Mutating a minibinder against a Rathayibacter 2'-5' RNA ligase family protein

The binder covers a largely hydrophobic surface of its target, a 2'-5' RNA ligase family protein from Rathayibacter, or possibly one domain of it. An exposed strand edge runs through the middle, with a helix on one side and loops around it. All structures and outcomes here are computational predictions, and none comes from an assay.

Target sequence: MRSIEVLLDSESEARVRGQWQALEAAGIPSLALHTSESNRPHLTLVAGPELVAPDPGALAPLPDSVDLVAILLFPHAGRFVLAWGVIRSPALEALHARTARLVPGGIETSLPESWTPHISLSRRLRAEHLGQAVPLLGEPFTVGLAGIRFWDGNTRTVTDL

Starting binder, 86 residues: DDDDDDDAILKFLKSFLKSFSKDFDSDESEEIIKIIYKYYKKSKNNPGMKPLPFVVPNWENLSEKRRKLANKFLKDQLKIIKKFLK

Predicted complex (target, then binder):
């Protein structure tokens, strides 16, 4: 699986990583479990098995920030992905539409009518931990955006865009 | 254990939607729980099913502006789930 991913600015990344760490400290698995340098908080614009990276700078401009709005749960095989939901602002909508046009071959949930922008916090979360996990996250906030990358899960490589 | 997981999600949803009393009456809250639980059960029983998110209303201390945005987001996601469950 390959993806086009927006990264957060340094302050916002540190804050989200702090939430990953708070979940782990409470005994709830989070994305902090993975120590790779490629493991960074991000917002996925498009994912697909055969995506081709566009030229660097082709997806500009990037919005300065996005607003988190609510907590999301994605049920999958009896477990959950826990994430912050992101408001589809006009600037984010424009970026997403431009990305879909320049990077064809996205999966169904990357299409405009079914895309729910989010920043993941935990994968494979058990139902029994939901009541503990949600209160640890606090209130929604604004995150700054800084950079776009191409992730190739087949080669485990990152390309700055 | 499947029954323990189902009980855990129901307890979570019920406790969570009590904080909605400002935004939803008891009939609306029960309908929201039913929709989310039905989707959860269908997703659990069909692992190839498309993973659609549902919103967890976590806005007890949010400003009115942020709470209105979160309510709109929840309603939009419920519409998507309802179409899927038809």
């Amino acid at each position: 699986m390959r993806s086009i991913e927006v990264l957060l600015d340094s302050e916002s990344e540190a804050r989200v990583r702090g939430q990953w760490q708070a979940l782990e400290a409470a005994g709830i698995p989070s994305l902090a479990l993975h120590t790779s340098e490629s493991n960074r908080p991000h917002l996925t614009l498009v994912a697909g098995p055969e995506l081709v990276a566009p030229d660097p700078g082709a997806l500009a401009p990037l919005p300065d920030s996005v607003d988190l709005v609510a907590i999301l749960l994605f049920p999958h095989a009896g477990r959950f992905v826990l994430a912050w939901g992101v408001i589809r602002s006009p600037a984010l909508e424009a970026l997403h539409a431009r990305t879909a046009r320049l990077v064809p071959g996205g999966i169904e949930t990357s299409l405009p009518e079914s895309w729910t922008p989010h920043i993941s916090l935990s994968r494979r979360l058990r139902a029994e931990h939901l009541g503990q996990a949600v209160p640890l996250l606090g209130e929604p906030f604004t995150v700054g955006l800084a950079g776009i990358r191409f992730w190739d899960g087949n080669t485990r490589t990152v390309t700055d865009l | 254990d499947d029954d323990d997981d189902d009980d855990a999600i129901l307890k979570f949803l019920k406790s969570f939607l009590k904080s909605f009393s400002k935004d939803f009456d008891s009939d609306e809250s029960e309908e929201i729980i039913k929709i989310i639980y039905k989707y959860y059960k269908k997703s659990k029983n069909n692992p190839g099913m498309k993973p659609l998110p549902f919103v967890v209303p976590n806005w007890e201390n949010l400003s009115e502006k942020r709470r209105k945005l979160a309510n709109k987001f929840l309603k939009d996601q419920l519409k998507i789930i309802k179409k899927f469950l038809k």

The binder's short strand pairs with the target's edge through backbone hydrogen bonds, from F54 to target L73 and from V56 to target I71. The binder's first helix sets F12 among target L73, L130, G131 and V134. Its second helix meets target P75 and F80, and its third lays F73 against target V69, L72 and G85. Every mutation is in the binder, and each trial builds on the best design so far, initially this one.

Trial 1 makes F12M, N61K and R66Y, and the predicted effect is negative. Methionine keeps target L73 and L130 but misses G131 and V134, suggesting that a flexible chain fills this patch less well than a ring. Y66 gains contact with target D67, V69, P140 and F141 and a hydrogen bond to T142, without rescuing the combination. Position 61 only grazes target E139 either way.

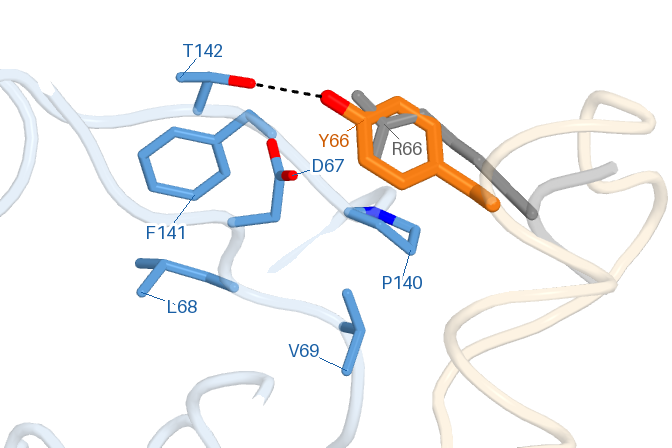
R66Y beside target D67, V69, P140, F141 and T142, with the old side chain in gray, the new one in orange and target residues in blue. Dashes in these pictures mark polar contacts in a single prediction; the text goes by what most predictions agree on, which may be fewer bonds.

Trial 2 combines F12L, L62V and A70D, giving a much poorer predicted binder. Leucine at 12 retains only target L130, and V62 largely withdraws from target E139 and P140, where L62 rests. D70 puts a charge near hydrophobic target V69 and A70. Lost nonpolar contact and an awkwardly placed charge could both contribute.

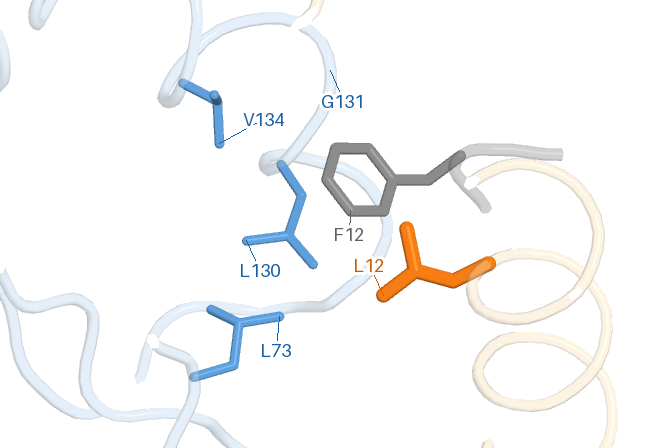
F12L with target L73, L130, G131 and V134.

With S43N and N46S in trial 3, the modelled interaction gets weaker. Serine at 43 lies against target P75 and hydrogen-bonds to its backbone, whereas asparagine hardly reaches it. Binder Y39 also leaves P75, and binder P53 leaves target L72 and F74. Position 46 has no lasting contact in either form, so 43 is the likelier cause.

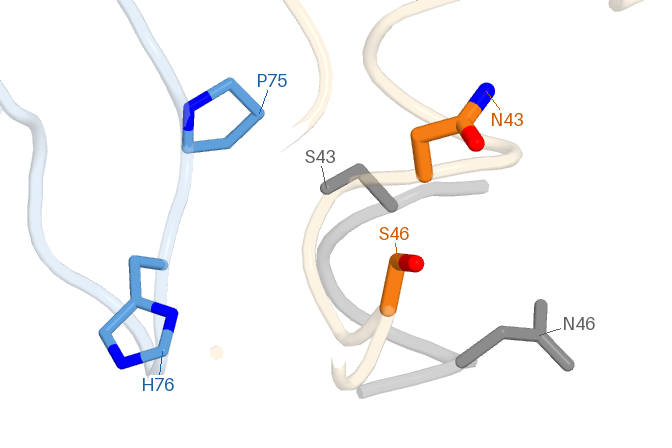
S43N and N46S near target P75 and H76.

Trial 4, K44R with F54T, is expected to reduce affinity. F54 spans target L73, P75 and F80, but threonine touches only L73 and loses the backbone hydrogen bond to it. A small polar side chain probably supports this hydrophobic stretch of strand poorly. Position 44 stays positive and only brushes target G78.

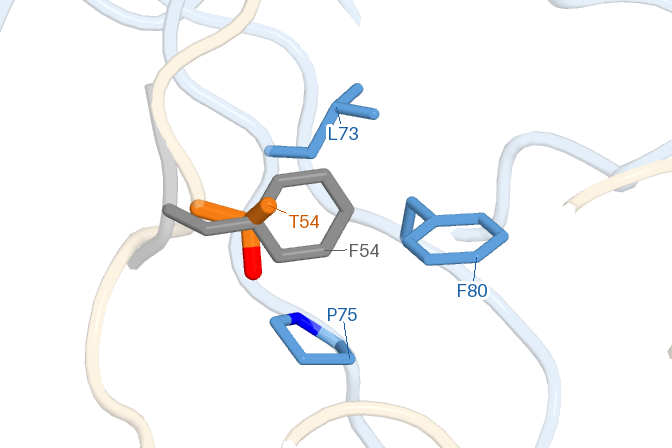
F54T with target L73, P75 and F80.

Trial 5 introduces Y39R, L62Y and L69M, and predicted binding is about unchanged. Y62 covers target E139 and P140 as leucine does, and M69 preserves the contact with target I87. R39 mostly lets go of target P75, while the same helix gains contacts with target A77 and G78, which may compensate. The starting design stays in place.

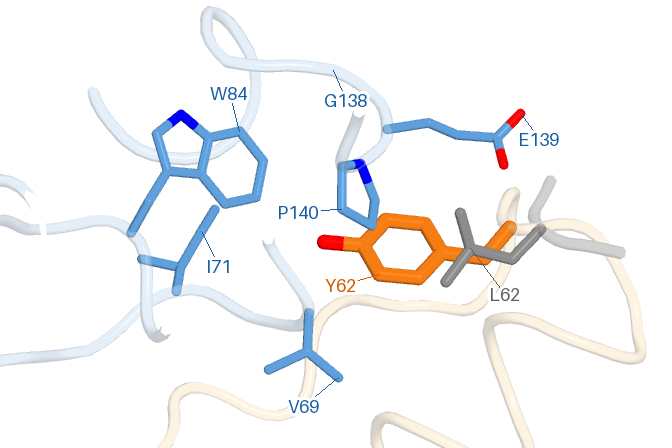
L62Y with target E139, P140 and nearby V69, I71 and W84.

In trial 6, I9V, D23E and N58P yield a poorer predicted binder. V9 still meets target F80, and position 23 stays off the interface. Proline at 58 gives up asparagine's contact with target I71. It also restricts the backbone just beyond the binder's strand, making it a plausible source of the loss.

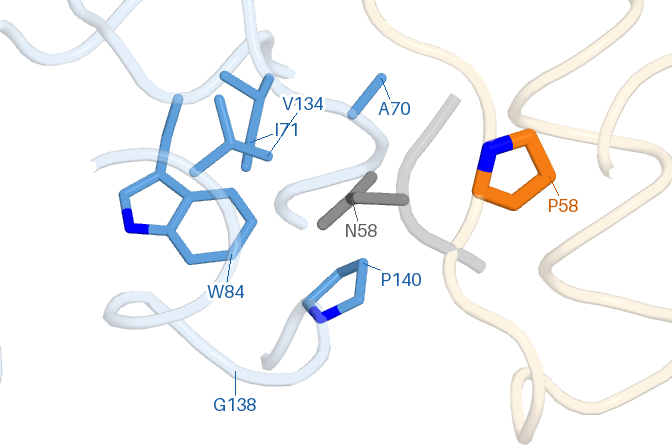
N58P near target I71, W84, V134 and G138.

Trial 7 pairs P51L with N58R, and the predicted effect is strongly negative. Both residues gain contacts: L51 reaches target H76, while R58 lies against target I71 and V134 and hydrogen-bonds to the V134 backbone. Elsewhere, binder Y39 and S43 lose their close fit to target P75, and binder F12 leaves target G131. The local gains may come at the price of the binder's overall seating.

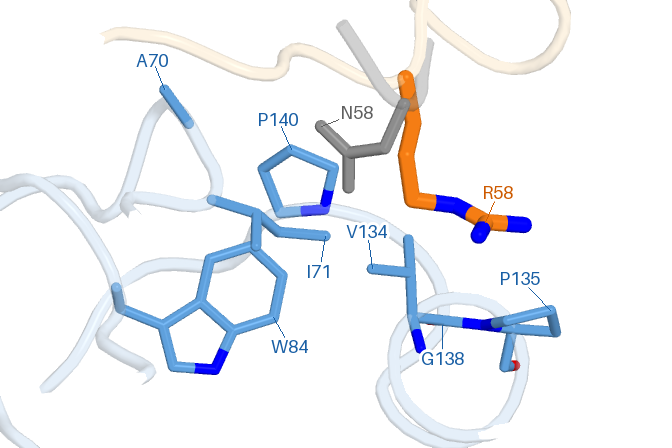
N58R with target I71, V134 and P135.

The modelled interaction weakens in trial 8, which makes A8F, Y39I and S43V. F8 extends from target A127 to E128, but I39 no longer holds target P75. V43 still touches that proline but lacks the hydroxyl for serine's hydrogen bond. The losses around P75 may outweigh the added surface at position 8.

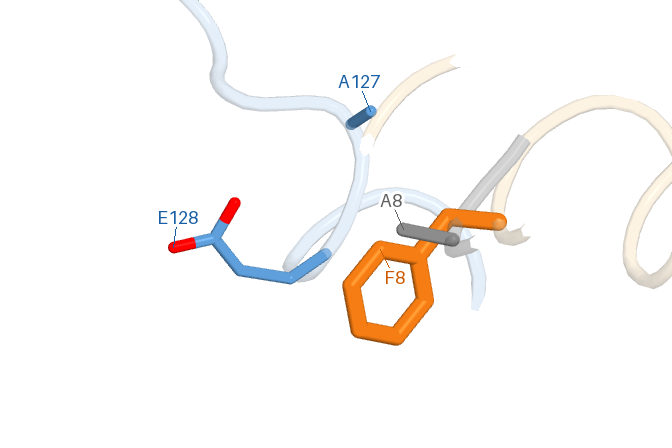
A8F with target A127 and E128.

Trial 9 makes F12A and R66T and is expected to reduce affinity sharply. Alanine touches only target L130, leaving the rest of phenylalanine's patch uncovered. T66 settles against target P140, where arginine makes only glancing contact. Removing the ring at 12 is a likely cost, though the loss of arginine may matter too.

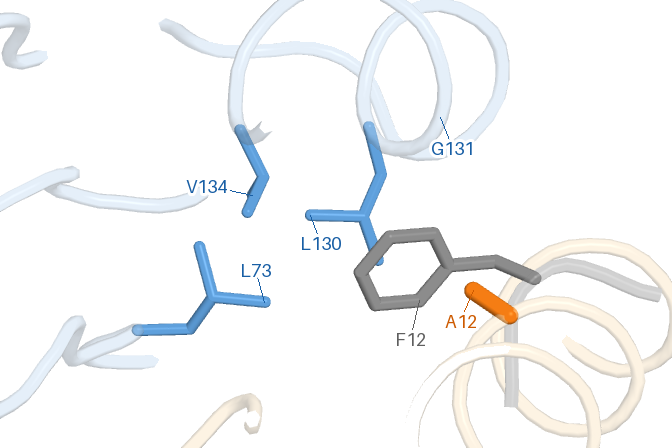
F12A with target L73, L130, G131 and V134.

Trial 10 combines I9V with F54I, and the result is a better predicted binder. I54 gives up target F80 but keeps L73, P75 and the backbone hydrogen bond to L73. Isoleucine is branched like threonine but wholly nonpolar, which plausibly suits both the strand and its neighbours. V9 still touches target F80, and binder R66 gains a salt bridge to target D67. Since I9V also appears in the poorer trial 6, F54I is the likelier contributor, though it is not tested alone. Both mutations carry forward in the best design so far.

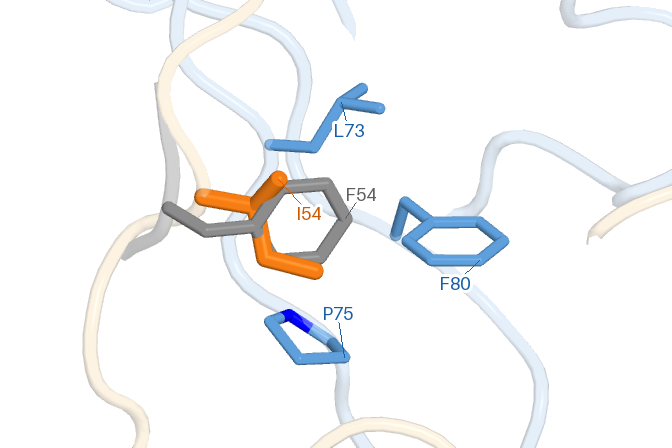
F54I with target L73, P75 and F80.

For R66E and Q77R in trial 11, the modelled interaction gets much weaker. In the best design so far, R66 pairs with target D67 and hydrogen-bonds to T142 and the L68 backbone. Glutamate loses all of these, touches P140 instead and brings a negative charge toward D67. That reversal probably outweighs the hydrogen bond R77 makes to target T116.

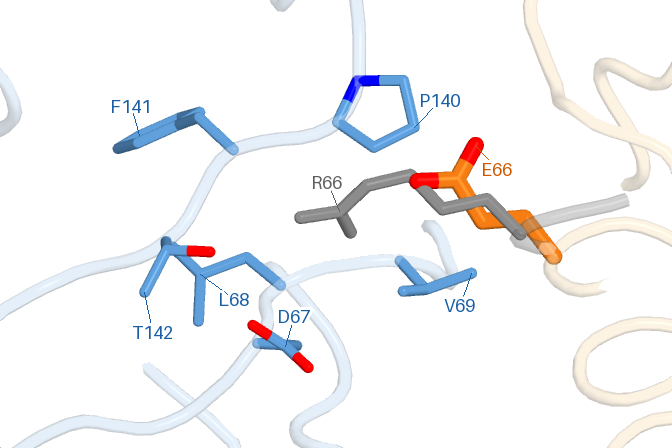
R66E with target D67, L68, P140 and T142.

Trial 12 brings M49P, N58Q and D76R, and the predicted effect is positive. D76 has no stable target contact, but arginine hydrogen-bonds to the backbone of target P112 and W115 and lies against target R88, despite their like charges. Q58 trades asparagine's hydrogen bond to the target G138 backbone for contact with V134. P49 stays off the target but may stiffen its loop, as nearby P47 now meets target H76 and A77. Binder S43 gains a backbone hydrogen bond to A77, while R66 loses its salt bridge. The credit cannot be divided, and all three mutations join the best design so far.

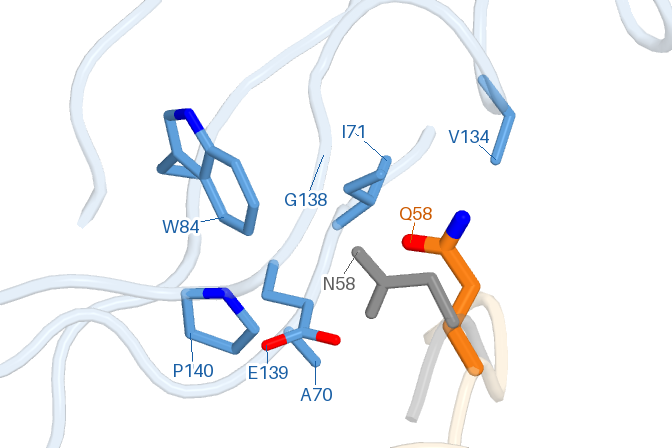
N58Q with target V134, G138 and nearby I71.

Trial 13, K44Q with F73I, is expected to lower affinity. The F73 ring bridges target V69, L72, G85 and T116, whereas isoleucine shifts to A70 and I87, apparently unable to span the same surface. Q44 loses lysine's faint contact with target A77 and G78, and the neighbouring binder residues partly release H76 and A77.

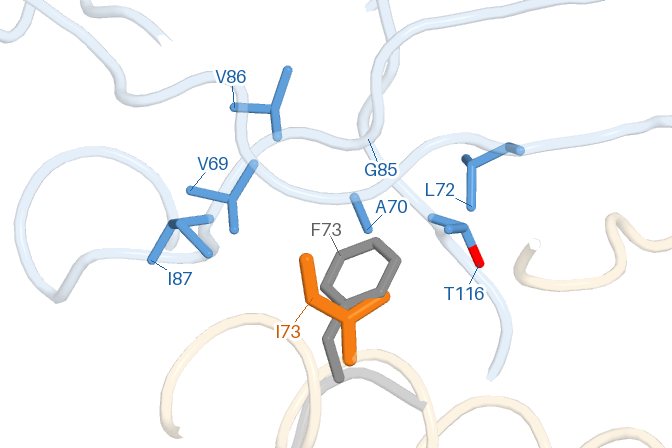
F73I with target V69, A70, L72, G85, I87 and T116.

Y39N and L62A make trial 14 a far poorer predicted binder. N39 loses target P75, A62 loses leucine's light touch on target P140, and binder S43 and P47 give up contacts at target H76 and A77. Arginine and tyrosine at these positions are tolerated together in trial 5, so the problem may be lost side-chain bulk rather than any particular contact.

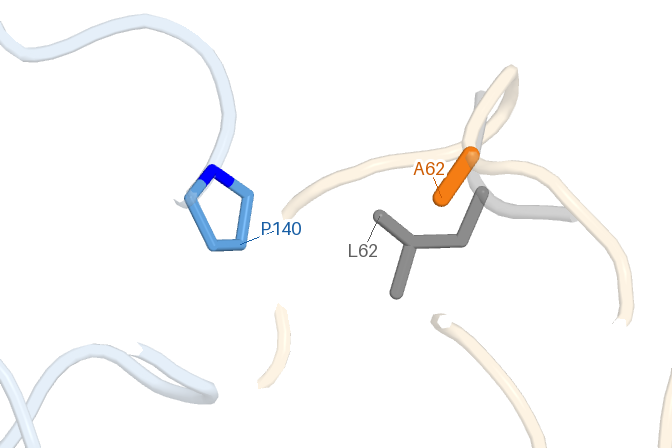
L62A near target P140.

Trial 15 makes F12Y and N61S, with essentially no change in predicted binding. Tyrosine keeps target L130 and G131 but loses L73 and V134, while S61 adds a hydrogen bond to target E139. Retaining an aromatic ring may be enough at 12, or the new bond may offset a cost. Neither mutation is kept.

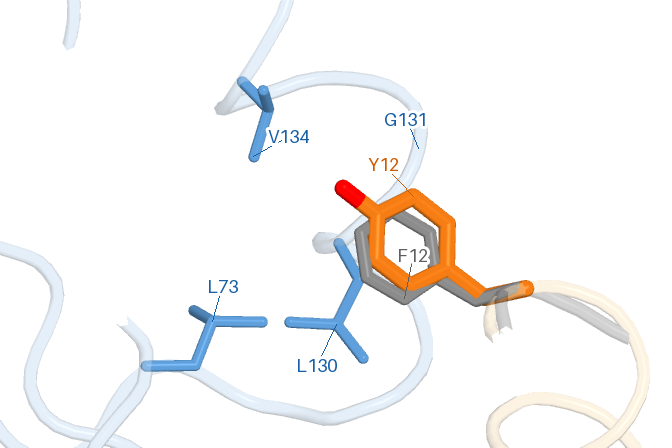
F12Y with target L73, L130, G131 and V134.

In trial 16, S43R and F73L have a negative predicted effect. R43 keeps serine's contacts and adds hydrogen bonds to target H76 and the P75 backbone, although binder G48 and P51 lose their hold on H76. L73 of the binder only skims target V69, L72 and T116. As with isoleucine, an aliphatic side chain seems a poor substitute for the broad ring.

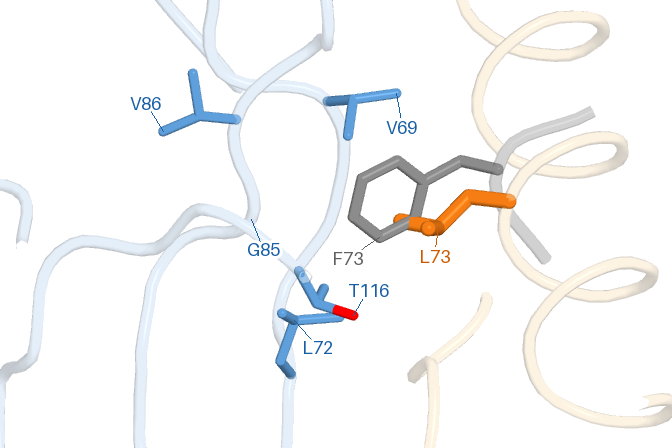
F73L with target V69, L72, G85 and T116.

Trial 17 combines A8D, P47L and P53W, and the modelled interaction becomes far weaker. D8 still touches target A127 but puts a charge against it. W53 keeps proline's partners, target L72, F74 and T116. L47 loses target H76 and A77, and binder S43, G48 and P51 lose contacts there too. Removing two prolines may loosen the loop that fits this part of the target.

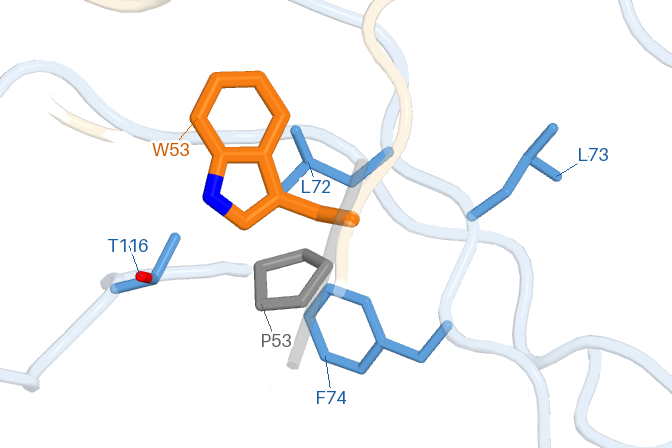
P53W with target L72, F74 and T116.

The best design overall comes from trial 12 and carries I9V, M49P, F54I, N58Q and D76R. It is a better predicted binder than the start, and its interface is modelled with confidence.

Final sequence: DDDDDDDAVLKFLKSFLKSFSKDFDSDESEEIIKIIYKYYKKSKNNPGPKPLPIVVPQWENLSEKRRKLANKFLKRQLKIIKKFLK

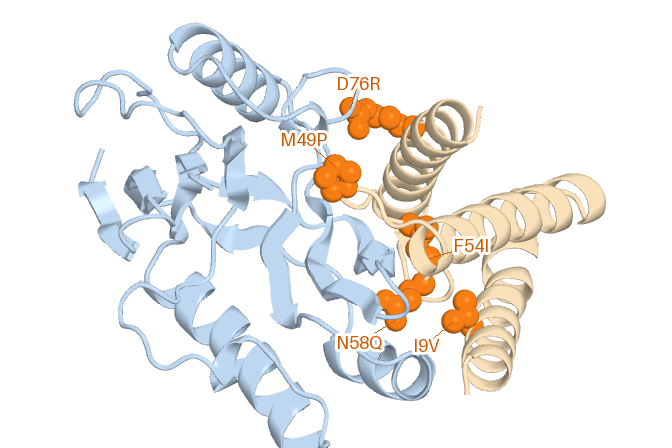
The final complex, with the target in pale blue, the binder in pale orange and side chains that differ from the start as orange spheres.

Against this target, the predictions favor a hydrophobic binder strand at 54 to 56, paired with target I71 and L73, with isoleucine at 54 rather than polar threonine. They favor an aromatic ring on either side: phenylalanine, or perhaps tyrosine, at 12 against target L130 and G131, and phenylalanine at 73 over target V69, L72 and T116. Every design with an aliphatic replacement at either position is a poorer predicted binder.

Around target P75 to A77, the predictions favor a long or large side chain at 39, serine at 43 and a proline-rich loop from 47 to 53. At the rim they favor glutamine at 58, leucine or tyrosine at 62, arginine at 66 near target D67, and arginine at 76 reaching the backbone of target P112 and W115. They point away from proline or arginine at 58, smaller residues at 62, and acidic residues at 8, 66 or 70, and from adding contacts at the expense of those around P75. Because every trial changes several residues, these preferences remain inferences from combinations.